Student: The target is the SMP-30/Gluconolaconase/LRE-like region-containing protein from Actinomycetes.

Target sequence: MRVLLAAMAVLVLFTGTAQAKPRHIEARSPSLHPEGVAWDLSRGQFLVSSLRHGTVSLVGTNGRVRPLVTGTHMVSTFGLQVDGGRLLVAYGDIGFGERSVPGQSGLGIFDLRTGRALKYVDIPNGANDIAVDPRGNAYVTGALGDTIWKVGRDGTVTPFARDSRLGGPSIGNNGIAWDPRGFLVTGHYTDGTLFKVTQNHVEELPAPKLPGADGLTLTPQGLVVVTNGLAAPGRNAVTLLDTRTWQVKSQRDWKTAPTTAARTPHGTYVLSGRVDLLVRGETTDEFSLDR

Starting minibinder: MEIAEILKEHPEIVKLPFKFILYKIYNQNPDDPEQLEIVKELLEILKKMKEAGKIEEGSKEKIDKILRENGFTDEEIEQVEEQLKEELS

The predicted pose of the binder on its target:
């Protein structure tokens, strides 16, 4: 009897540890409404933003949430990026937060291990999402303007590319990714055009229009484009593009407005932060990550 | 602070795309109290258009003037007008 129970306990523990990570992760934390997500490889956990609180929280694959970056400087947090031991955070005030600092738009740089602020850098015209090149330069979309901003490791901000096609009357250039071939890809949220961007040069990619294009995530299978209908005539969907042809490889509908995704060793997880509720003046403590 | 409070009072008029347009206008000069008055003027025009169910000629001219004075290009103004037309249909 005891030997069989011990053998069954060992077998259960062994089979439990061999299982893949959950495809659906439910998480709870007071009214976070995350818009951005990244993977912290050093912890094996997600990092999520908060539109309401301007924080960054850790989320385990078991859905457990705990704070990492706290305080009240940042009104809302948007795109997140990990670069070695740095956590990069796009932040600002465009009316989602519980506080107001008119005109706030910037890039926060934090110690990934401790969550301590290292630097805040002003970014014009609605800092939204971040890509990082292999040299540690950050590229920040100016979603309410026509410029992608470059931030060097020393915090120096310069225009990387300025082009009217990156702008518009509302949200323009939004999601951004670094392609290891040496260029940026950005999406125009409102009209759904994708661009290849290099220093002072903007080129339209031969991709179908994807109105509502939000987060862009580069994966070995292609470019994951998350779209929504929050403020554009977009589908709630996740589209995979071939990075040689920029044509659709697959597309999957999403039930709630997804905003972005994070590549992990366990798959690419799509964030549903219930921003659809927040734009109606409602809140919820629940959000999810799905692969 | 003040813009967020004003926009909360008009949730049926200020859908998310117009919220971003209004924040883009306001952020041209967020420390100037006149900038908030420009946002209020635009909100009143949008309210009247919503009540009328159409874009009126006088309202279009006022919107165009506000947008042009706040750094919108002719192409961007045309895009706003198309957005308003879709919202009213």
């Amino acid at each position: 009897m005891r030997v069989l129970l011990a053998a069954m306990a060992v077998l259960v523990l062994f089979t439990g540890t061999a299982q893949a990570k959950p495809r659906h992760i439910e998480a709870r934390s007071p009214s976070l409404h995350p818009e951005g997500v990244a993977w912290d490889l050093s912890r094996g956990q997600f990092l999520v933003s908060s539109l309401r609180h301007g924080t960054v929280s850790l989320v385990g694959t078991n859905g457990r949430v705990r704070p990492l970056v706290t305080g009240t400087h940042m009104v809302s947090t948007f795109g997140l990026q990990v670069d070695g031991g740095r956590l990069l955070v796009a932040y600002g005030d465009i009316g989602f937060g519980e506080r107001s600092v008119p005109g706030q738009s910037g890039l926060g740089i934090f110690d990934l291990r401790t969550g301590r602020a290292l630097k805040y850098v002003d970014i014009p015209n609605g800092a939204n999402d971040i890509a990082v090149d292999p040299r540690g330069n950050a590229y920040v979309t100016g979603a309410l303007g026509d410029t992608i901003w470059k931030v060097g490791r020393d915090g120096t901000v310069t225009p990387f590319a300025r082009d009217s096609r990156l702008g518009g009357p509302s949200i323009g250039n939004n999601g951004i990714a670094w392609d290891p071939r040496g260029f940026l890809v950005t999406g125009h949220y409102t009209d759904g055009t994708l661009f290849k961007v290099t220093q002072n040069h903007v080129e339209e990619l031969p991709a179908p229009k994807l109105p509502g294009a939000d987060g862009l995530t580069l994966t070995p299978q292609g470019l994951v484009v998350v779209t929504n209908g929050l403020a554009a005539p977009g589908r709630n969907a996740v589209t995979l593009l071939d990075t040689r042809t920029w044509q659709v490889k697959s597309q999957r509908d999403w039930k709630t407005a997804p905003t972005t995704a994070a590549r992990t060793p366990h798959g690419t997880y799509v964030l549903s932060g219930r921003v659809d509720l927040l734009v109606r003046g409602e809140t919820t403590d629940e959000f999810s990550l799905d692969r | 602070m003040e813009i967020a409070e004003i926009l909360k009072e008009h949730p049926e008029i200020v859908k998310l795309p117009f919220k971003f347009i209004l924040y883009k206008i306001y952020n041209q000069n967020p420390d100037d109290p006149e900038q908030l008055e420009i946002v209020k003027e635009l909100l009143e025009i949008l309210k009247k258009m919503k009540e009328a169910g159409k874009i009126e000629e006088g309202s279009k001219e006022k919107i165009d003037k506000i947008l042009r004075e706040n750094g919108f290009t002719d192409e961007e103004i045309e895009q706003v007008e198309e957005q308003l037309k879709e919202e009213l249909s």

Tutor: Every structure and binding outcome here is a computed prediction, not an assay result.

Student: Which direction does affinity move with the binder substitutions K19L/F72E?

Tutor: Sharply downward, by prediction. In the starting binder, K19 on helix 2 hydrogen-bonds to the backbone of target G95, and loop residue F72 rests against target P169. The variant cannot be placed reliably on the target. Leucine's side chain cannot make that bond, and glutamate is a poor partner for a proline ring, so either could be responsible.

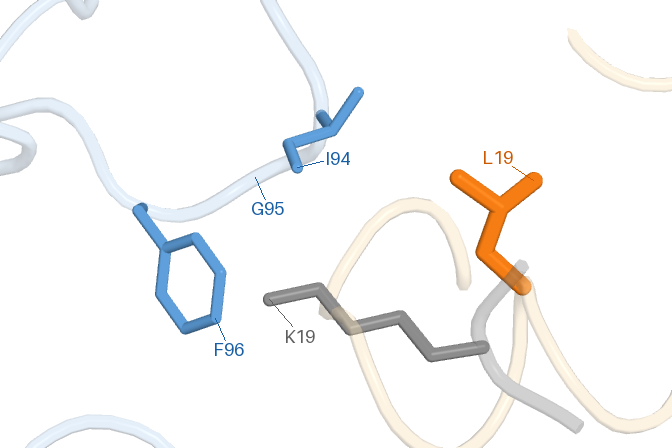
K19L beside target I94, G95 and F96, with the old side chain gray, the new one orange and target residues blue. Each close-up shows one of several predicted models, with close polar atoms joined by dashes; the text goes by what most predictions agree on, which may be fewer bonds.

Student: Tighter or looser binding after N27S?

Tutor: Much looser, as modelled. Binder N27, on helix 2, only grazes target D93, G103 and L144, and serine makes no lasting contact. Binder K19 also loses hold of target G95, although binder Y23 gains a hydrogen bond there and binder K24 reaches target P169. Perhaps the asparagine helps position its neighbors.

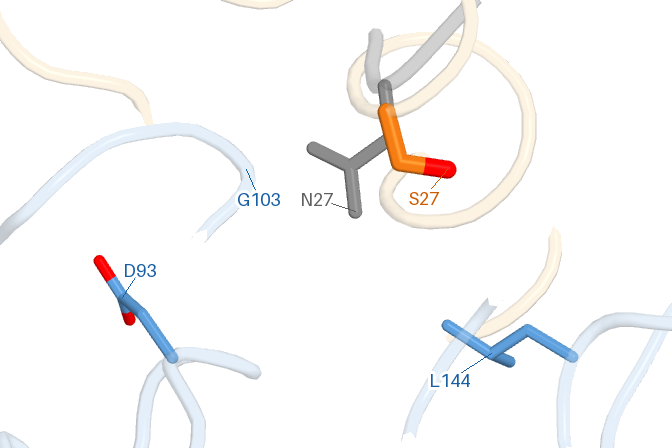
N27S beside target D93, G103 and L144.

Student: Would the M1I/E76I variant outcompete the running best, still the starting design?

Tutor: No, it is predicted to lose badly. Binder I1 gains contact and a backbone hydrogen bond with target S100, while I76 on helix 5 lies against target G168 and P169, as glutamate does. These contacts don't explain the loss, and neither substitution can be singled out.

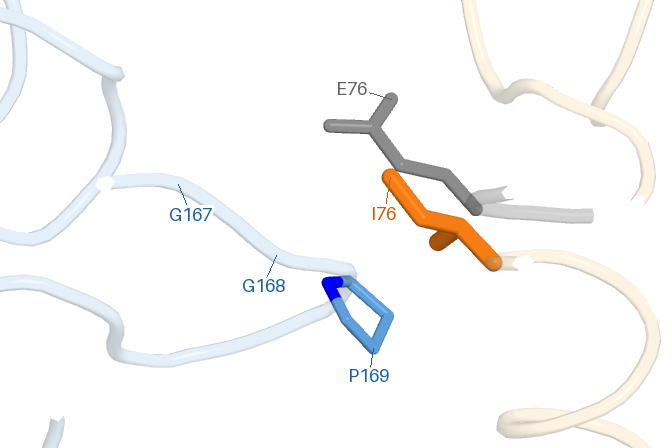
E76I beside target G167, G168 and P169.

Student: Which way does affinity go with E76M?

Tutor: Upward, in the prediction. Methionine covers the same target G168 and P169, while binder K24 adds contact with P169 and a hydrogen bond to the backbone of target L144. A flexible, uncharged chain plausibly suits this glycine-proline surface, which has no charge to complement glutamate. E76M is carried forward into the running best.

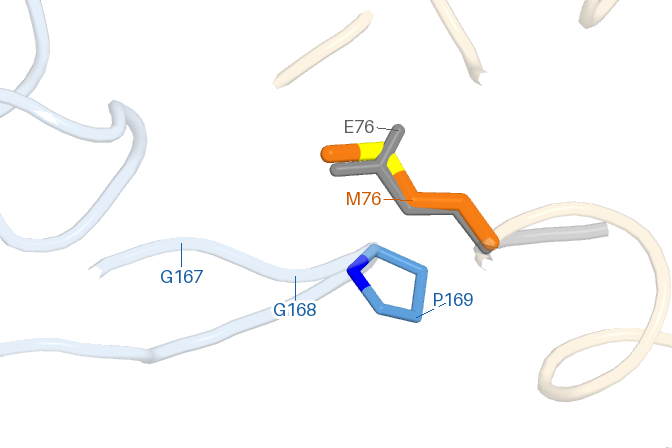
E76M near target G167, G168 and P169.

Student: Tighter or looser after L16Q?

Tutor: Predicted binding is far looser. Binder L16, on helix 2, nestles among target F96, L230, A231 and V279, whereas glutamine keeps only A231 and V279. A polar amide is probably a poor match for this greasy patch.

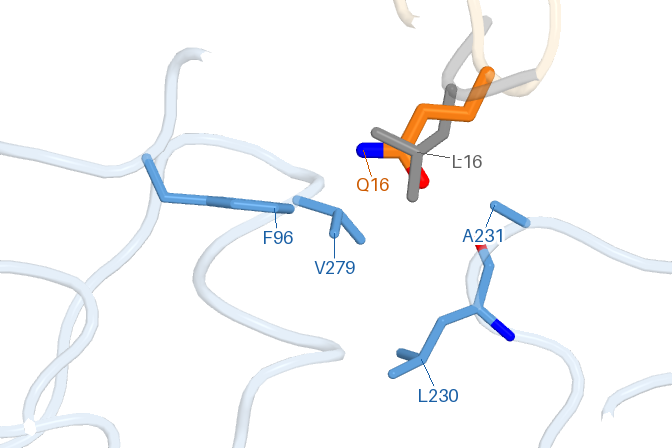
L16Q among target F96, L230, A231 and V279.

Student: Would K19I outcompete the running best?

Tutor: No, it is expected to lose by a wide margin, and no dependable bound arrangement emerges. Binder K19 both lies against target G95 and hydrogen-bonds to its backbone. Isoleucine is shorter and lacks a side-chain donor, which suggests that lysine's reach and polar tip matter.

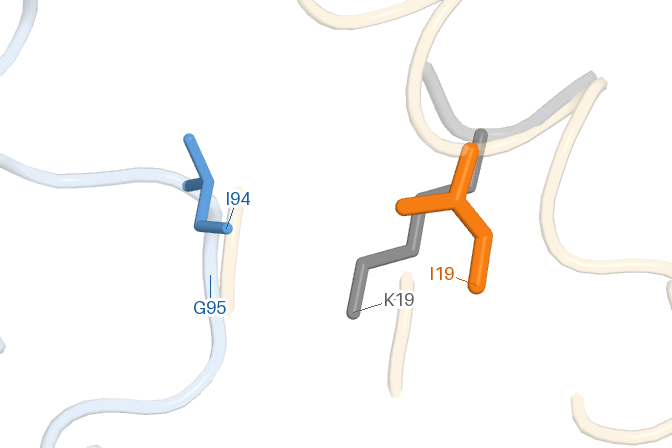
K19I beside target I94 and G95.

Student: Where does affinity move with I21T/P30F?

Tutor: Upward, as computed. On binder helix 2, I21 leans on target P169 and S170, and threonine trades that for a hydrogen bond to the P169 backbone. In the binder loop, F30 meets target P102 and G103 as proline does, perhaps with a broader face. Binder Y23 also gains a hydrogen bond to the backbone of target G95, and binder K24 settles against target L144. The credit cannot be divided, and both substitutions join E76M in the running best.

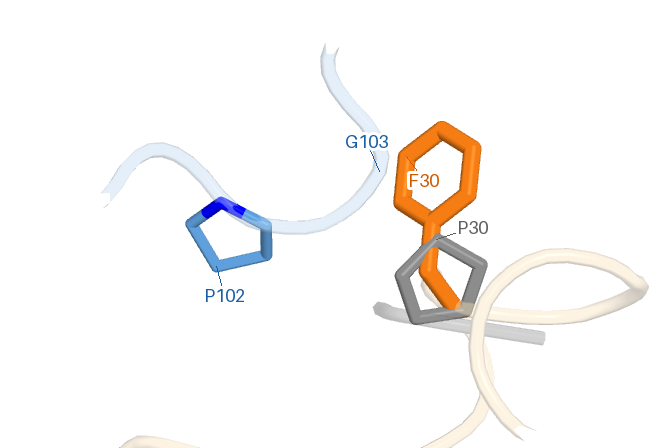
P30F beside target P102 and G103.

Student: Tighter or looser with A4E/N27E?

Tutor: Far looser, by prediction, with no trustworthy placement. Binder A4, on helix 1, just brushes target S100, and binder N27 skims target D93, I94, G103 and L144. A negative charge near D93 might be repelled, though A4E could also contribute.

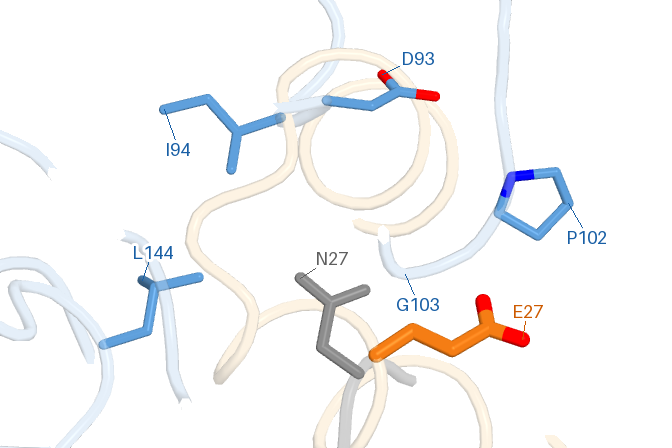
N27E, laid onto the earlier design's pose, near target D93, I94, G103 and L144.

Student: Would the F72Y variant beat the running best for the target?

Tutor: No, it is modelled as much weaker. Tyrosine keeps the contact with target P169 and adds a hydrogen bond to its backbone. However, binder K19 loses its bond to target G95, and binder K24 no longer rests on target L144. Binder K8 also comes near target R52, a like charge. Accommodating the hydroxyl may cost more elsewhere than the new bond returns.

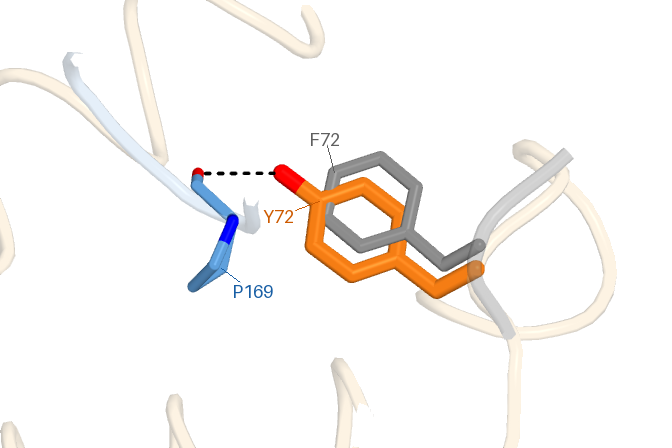
F72Y beside target P169.

Student: Which direction does affinity take with F20L/Y23R?

Tutor: Steeply downward in the prediction, which leaves the binding position uncertain. Binder F20 spans target I94, F96, S170, I171 and A231, while Y23, a turn along helix 2, covers target I94 and G95 and bonds to the G95 backbone. Leucine offers less surface, and arginine brings charge to a largely nonpolar patch. Losing either ring could account for it.

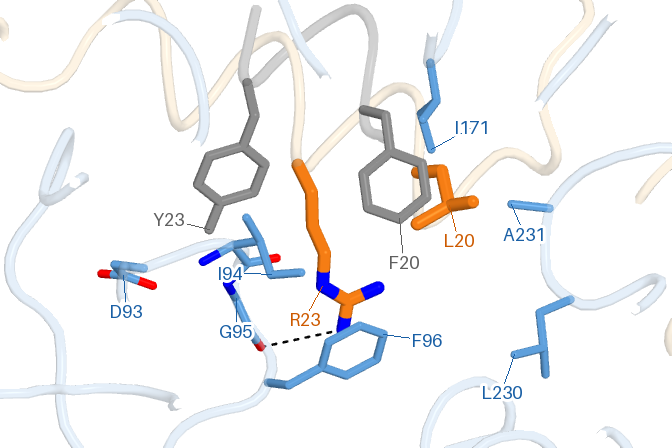
F20L/Y23R with target I94, G95, F96, I171 and A231.

Student: Tighter or looser binding after T21I/F30K?

Tutor: Much looser, as computed. Restoring binder I21 recovers contact with target P169 and S170 but gives up the backbone hydrogen bond. Binder K30 reaches target G103 but, unlike phenylalanine, misses P102. The binder shifts, and its Y23 loses the bond to target G95. A ring against P102 may be valuable, but this pair doesn't isolate it.

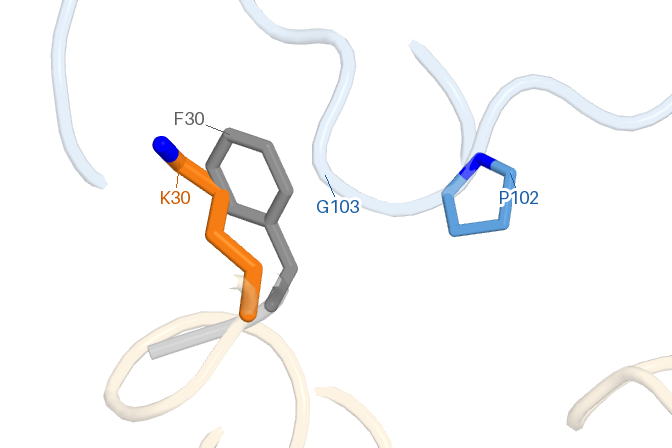
F30K beside target P102 and G103.

Student: Would F30N/M76E outcompete the running best?

Tutor: No, it is expected to fall far behind. Binder N30 scarcely reaches target P102 and G103, which phenylalanine covers. Binder E76 still meets target G168 and P169, but undoes an earlier favorable substitution. Binder K19 loses its bond to target G95, and binder K24 its packing against target L144. Both sites may prefer nonpolar cover.

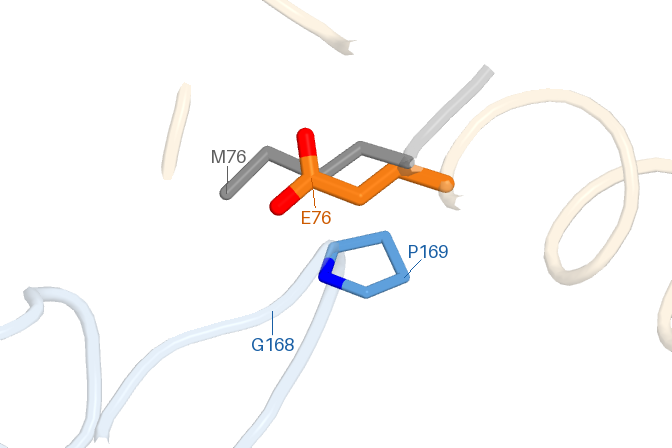
M76E beside target G168 and P169.

Student: Which way does affinity move with L16E/F72R?

Tutor: Predicted affinity drops steeply, and no convincing complex forms. In the running best, L16 sits against target L230, A231 and V279, and F72 against target P169. Both substitutions put charge at nonpolar contacts, where shedding water is probably costly.

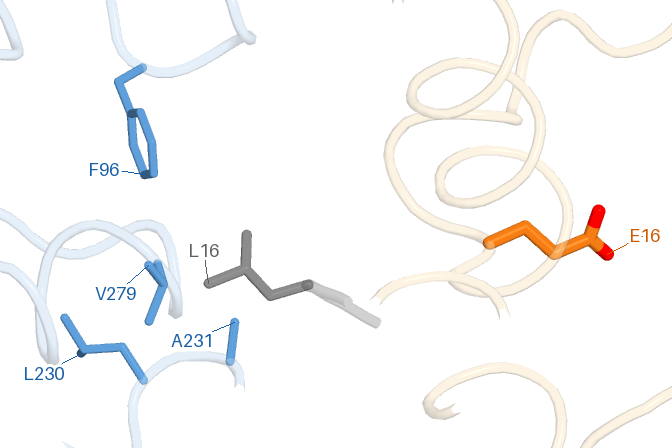
L16E, laid onto the earlier design's pose, near target F96, L230, A231 and V279.

Student: Tighter or looser after E2N/Y23H?

Tutor: Far looser, as modelled. Near the binder's N-terminus, E2 hydrogen-bonds to target S100, while asparagine finds no stable partner. Binder H23 still touches target I94 and G95 and adds D93, but its hydrogen bond moves from the G95 backbone to that of D93. The binder shifts, its L16 leaving target L230 and V279 and its P17 losing a backbone bond to target S170. Either substitution might start this rearrangement.

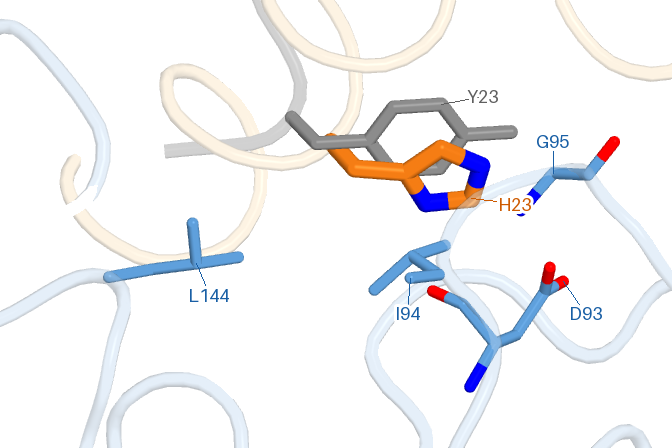
Y23H beside target D93, I94, G95 and L144.

Student: Would the Y23F/M76L variant win out over the running best?

Tutor: No, it is predicted to lose heavily, with no reliable fit on the target. Phenylalanine lacks the hydroxyl that binder Y23 probably uses to bond with target G95. Leucine is branched and may fit target G168 and P169 less well than methionine. Both look conservative, yet at least one seems poorly tolerated.

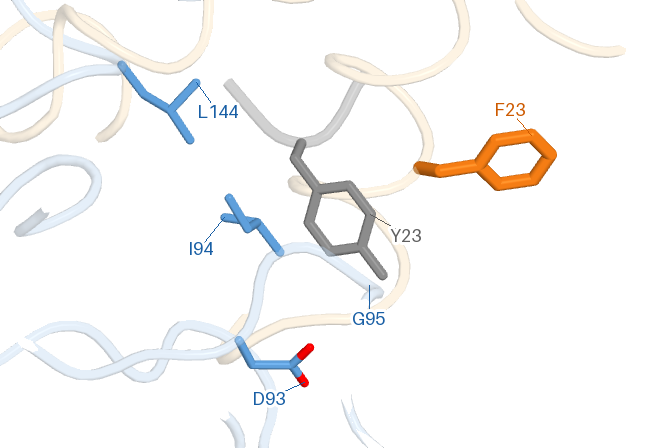
Y23F, laid onto the earlier design's pose, near target D93, I94, G95 and L144.

Student: Which direction does affinity move with L16V/M76Q?

Tutor: Far downward, by prediction. Binder V16 keeps target A231 and V279 but loses L230, suggesting it is too short. Binder Q76 retains methionine's contacts with target G168 and P169, though with a polar tip, and binder Y23 loses its bond to target G95. Each substitution's share is unknown.

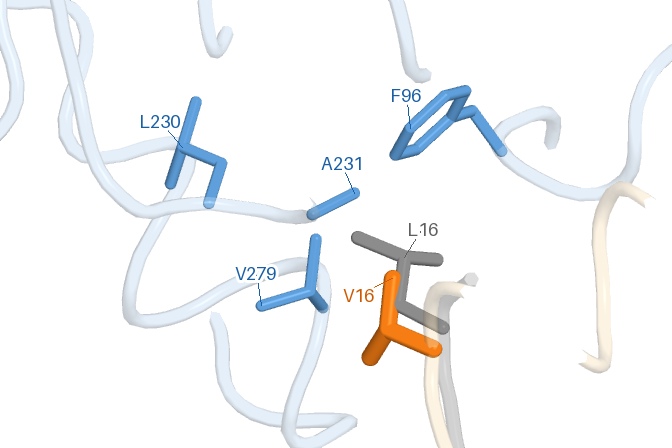
L16V among target F96, L230, A231 and V279.

Student: Which design is best overall?

Tutor: The one carrying I21T/P30F/E76M. It is predicted to bind far better than the start, with a confidently modelled interface.

Final sequence: MEIAEILKEHPEIVKLPFKFTLYKIYNQNFDDPEQLEIVKELLEILKKMKEAGKIEEGSKEKIDKILRENGFTDEMIEQVEEQLKEELS

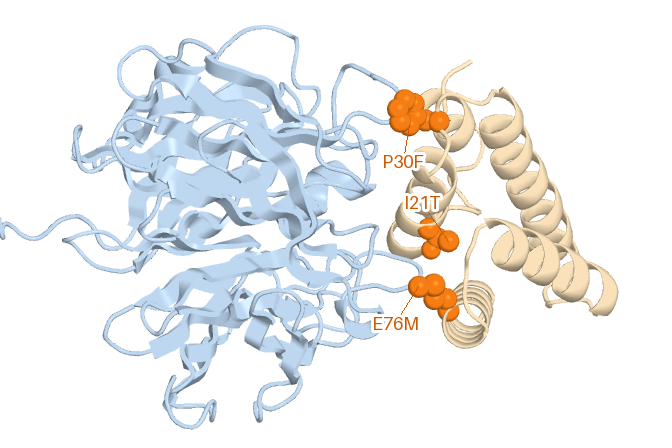
The whole final complex, with the target pale blue, the binder pale orange and the I21T/P30F/E76M side chains as orange spheres.

Student: What does this target want from a binder?

Tutor: The predictions favor nonpolar cover over the target's loops, combined with hydrogen bonds to their exposed backbone. Binder helix 2 carries most of this. Its L16 supplies a sufficiently long hydrophobic chain for target L230, A231 and V279, and its F20 a broad ring for target I94, F96 and I171. Side-chain donors meet the backbone: binder K19 and Y23 at target G95, binder T21 at target P169, and binder K24 at target L144 and G168.

Around that helix, the predictions favor covering prolines, with binder F30 on target P102, and binder F72 and flexible M76 on target P169. They also favor keeping binder N27, despite its light contact.

They disfavor a polar residue at binder position 16, a branched hydrophobic one at 19 and an added hydroxyl at 72. Replacing binder F20, Y23 or F30, or putting charge against the nonpolar patches, also looks costly, though that evidence comes mostly from paired substitutions. A new hydrogen bond appears to help only when the rest of the interface stays in place.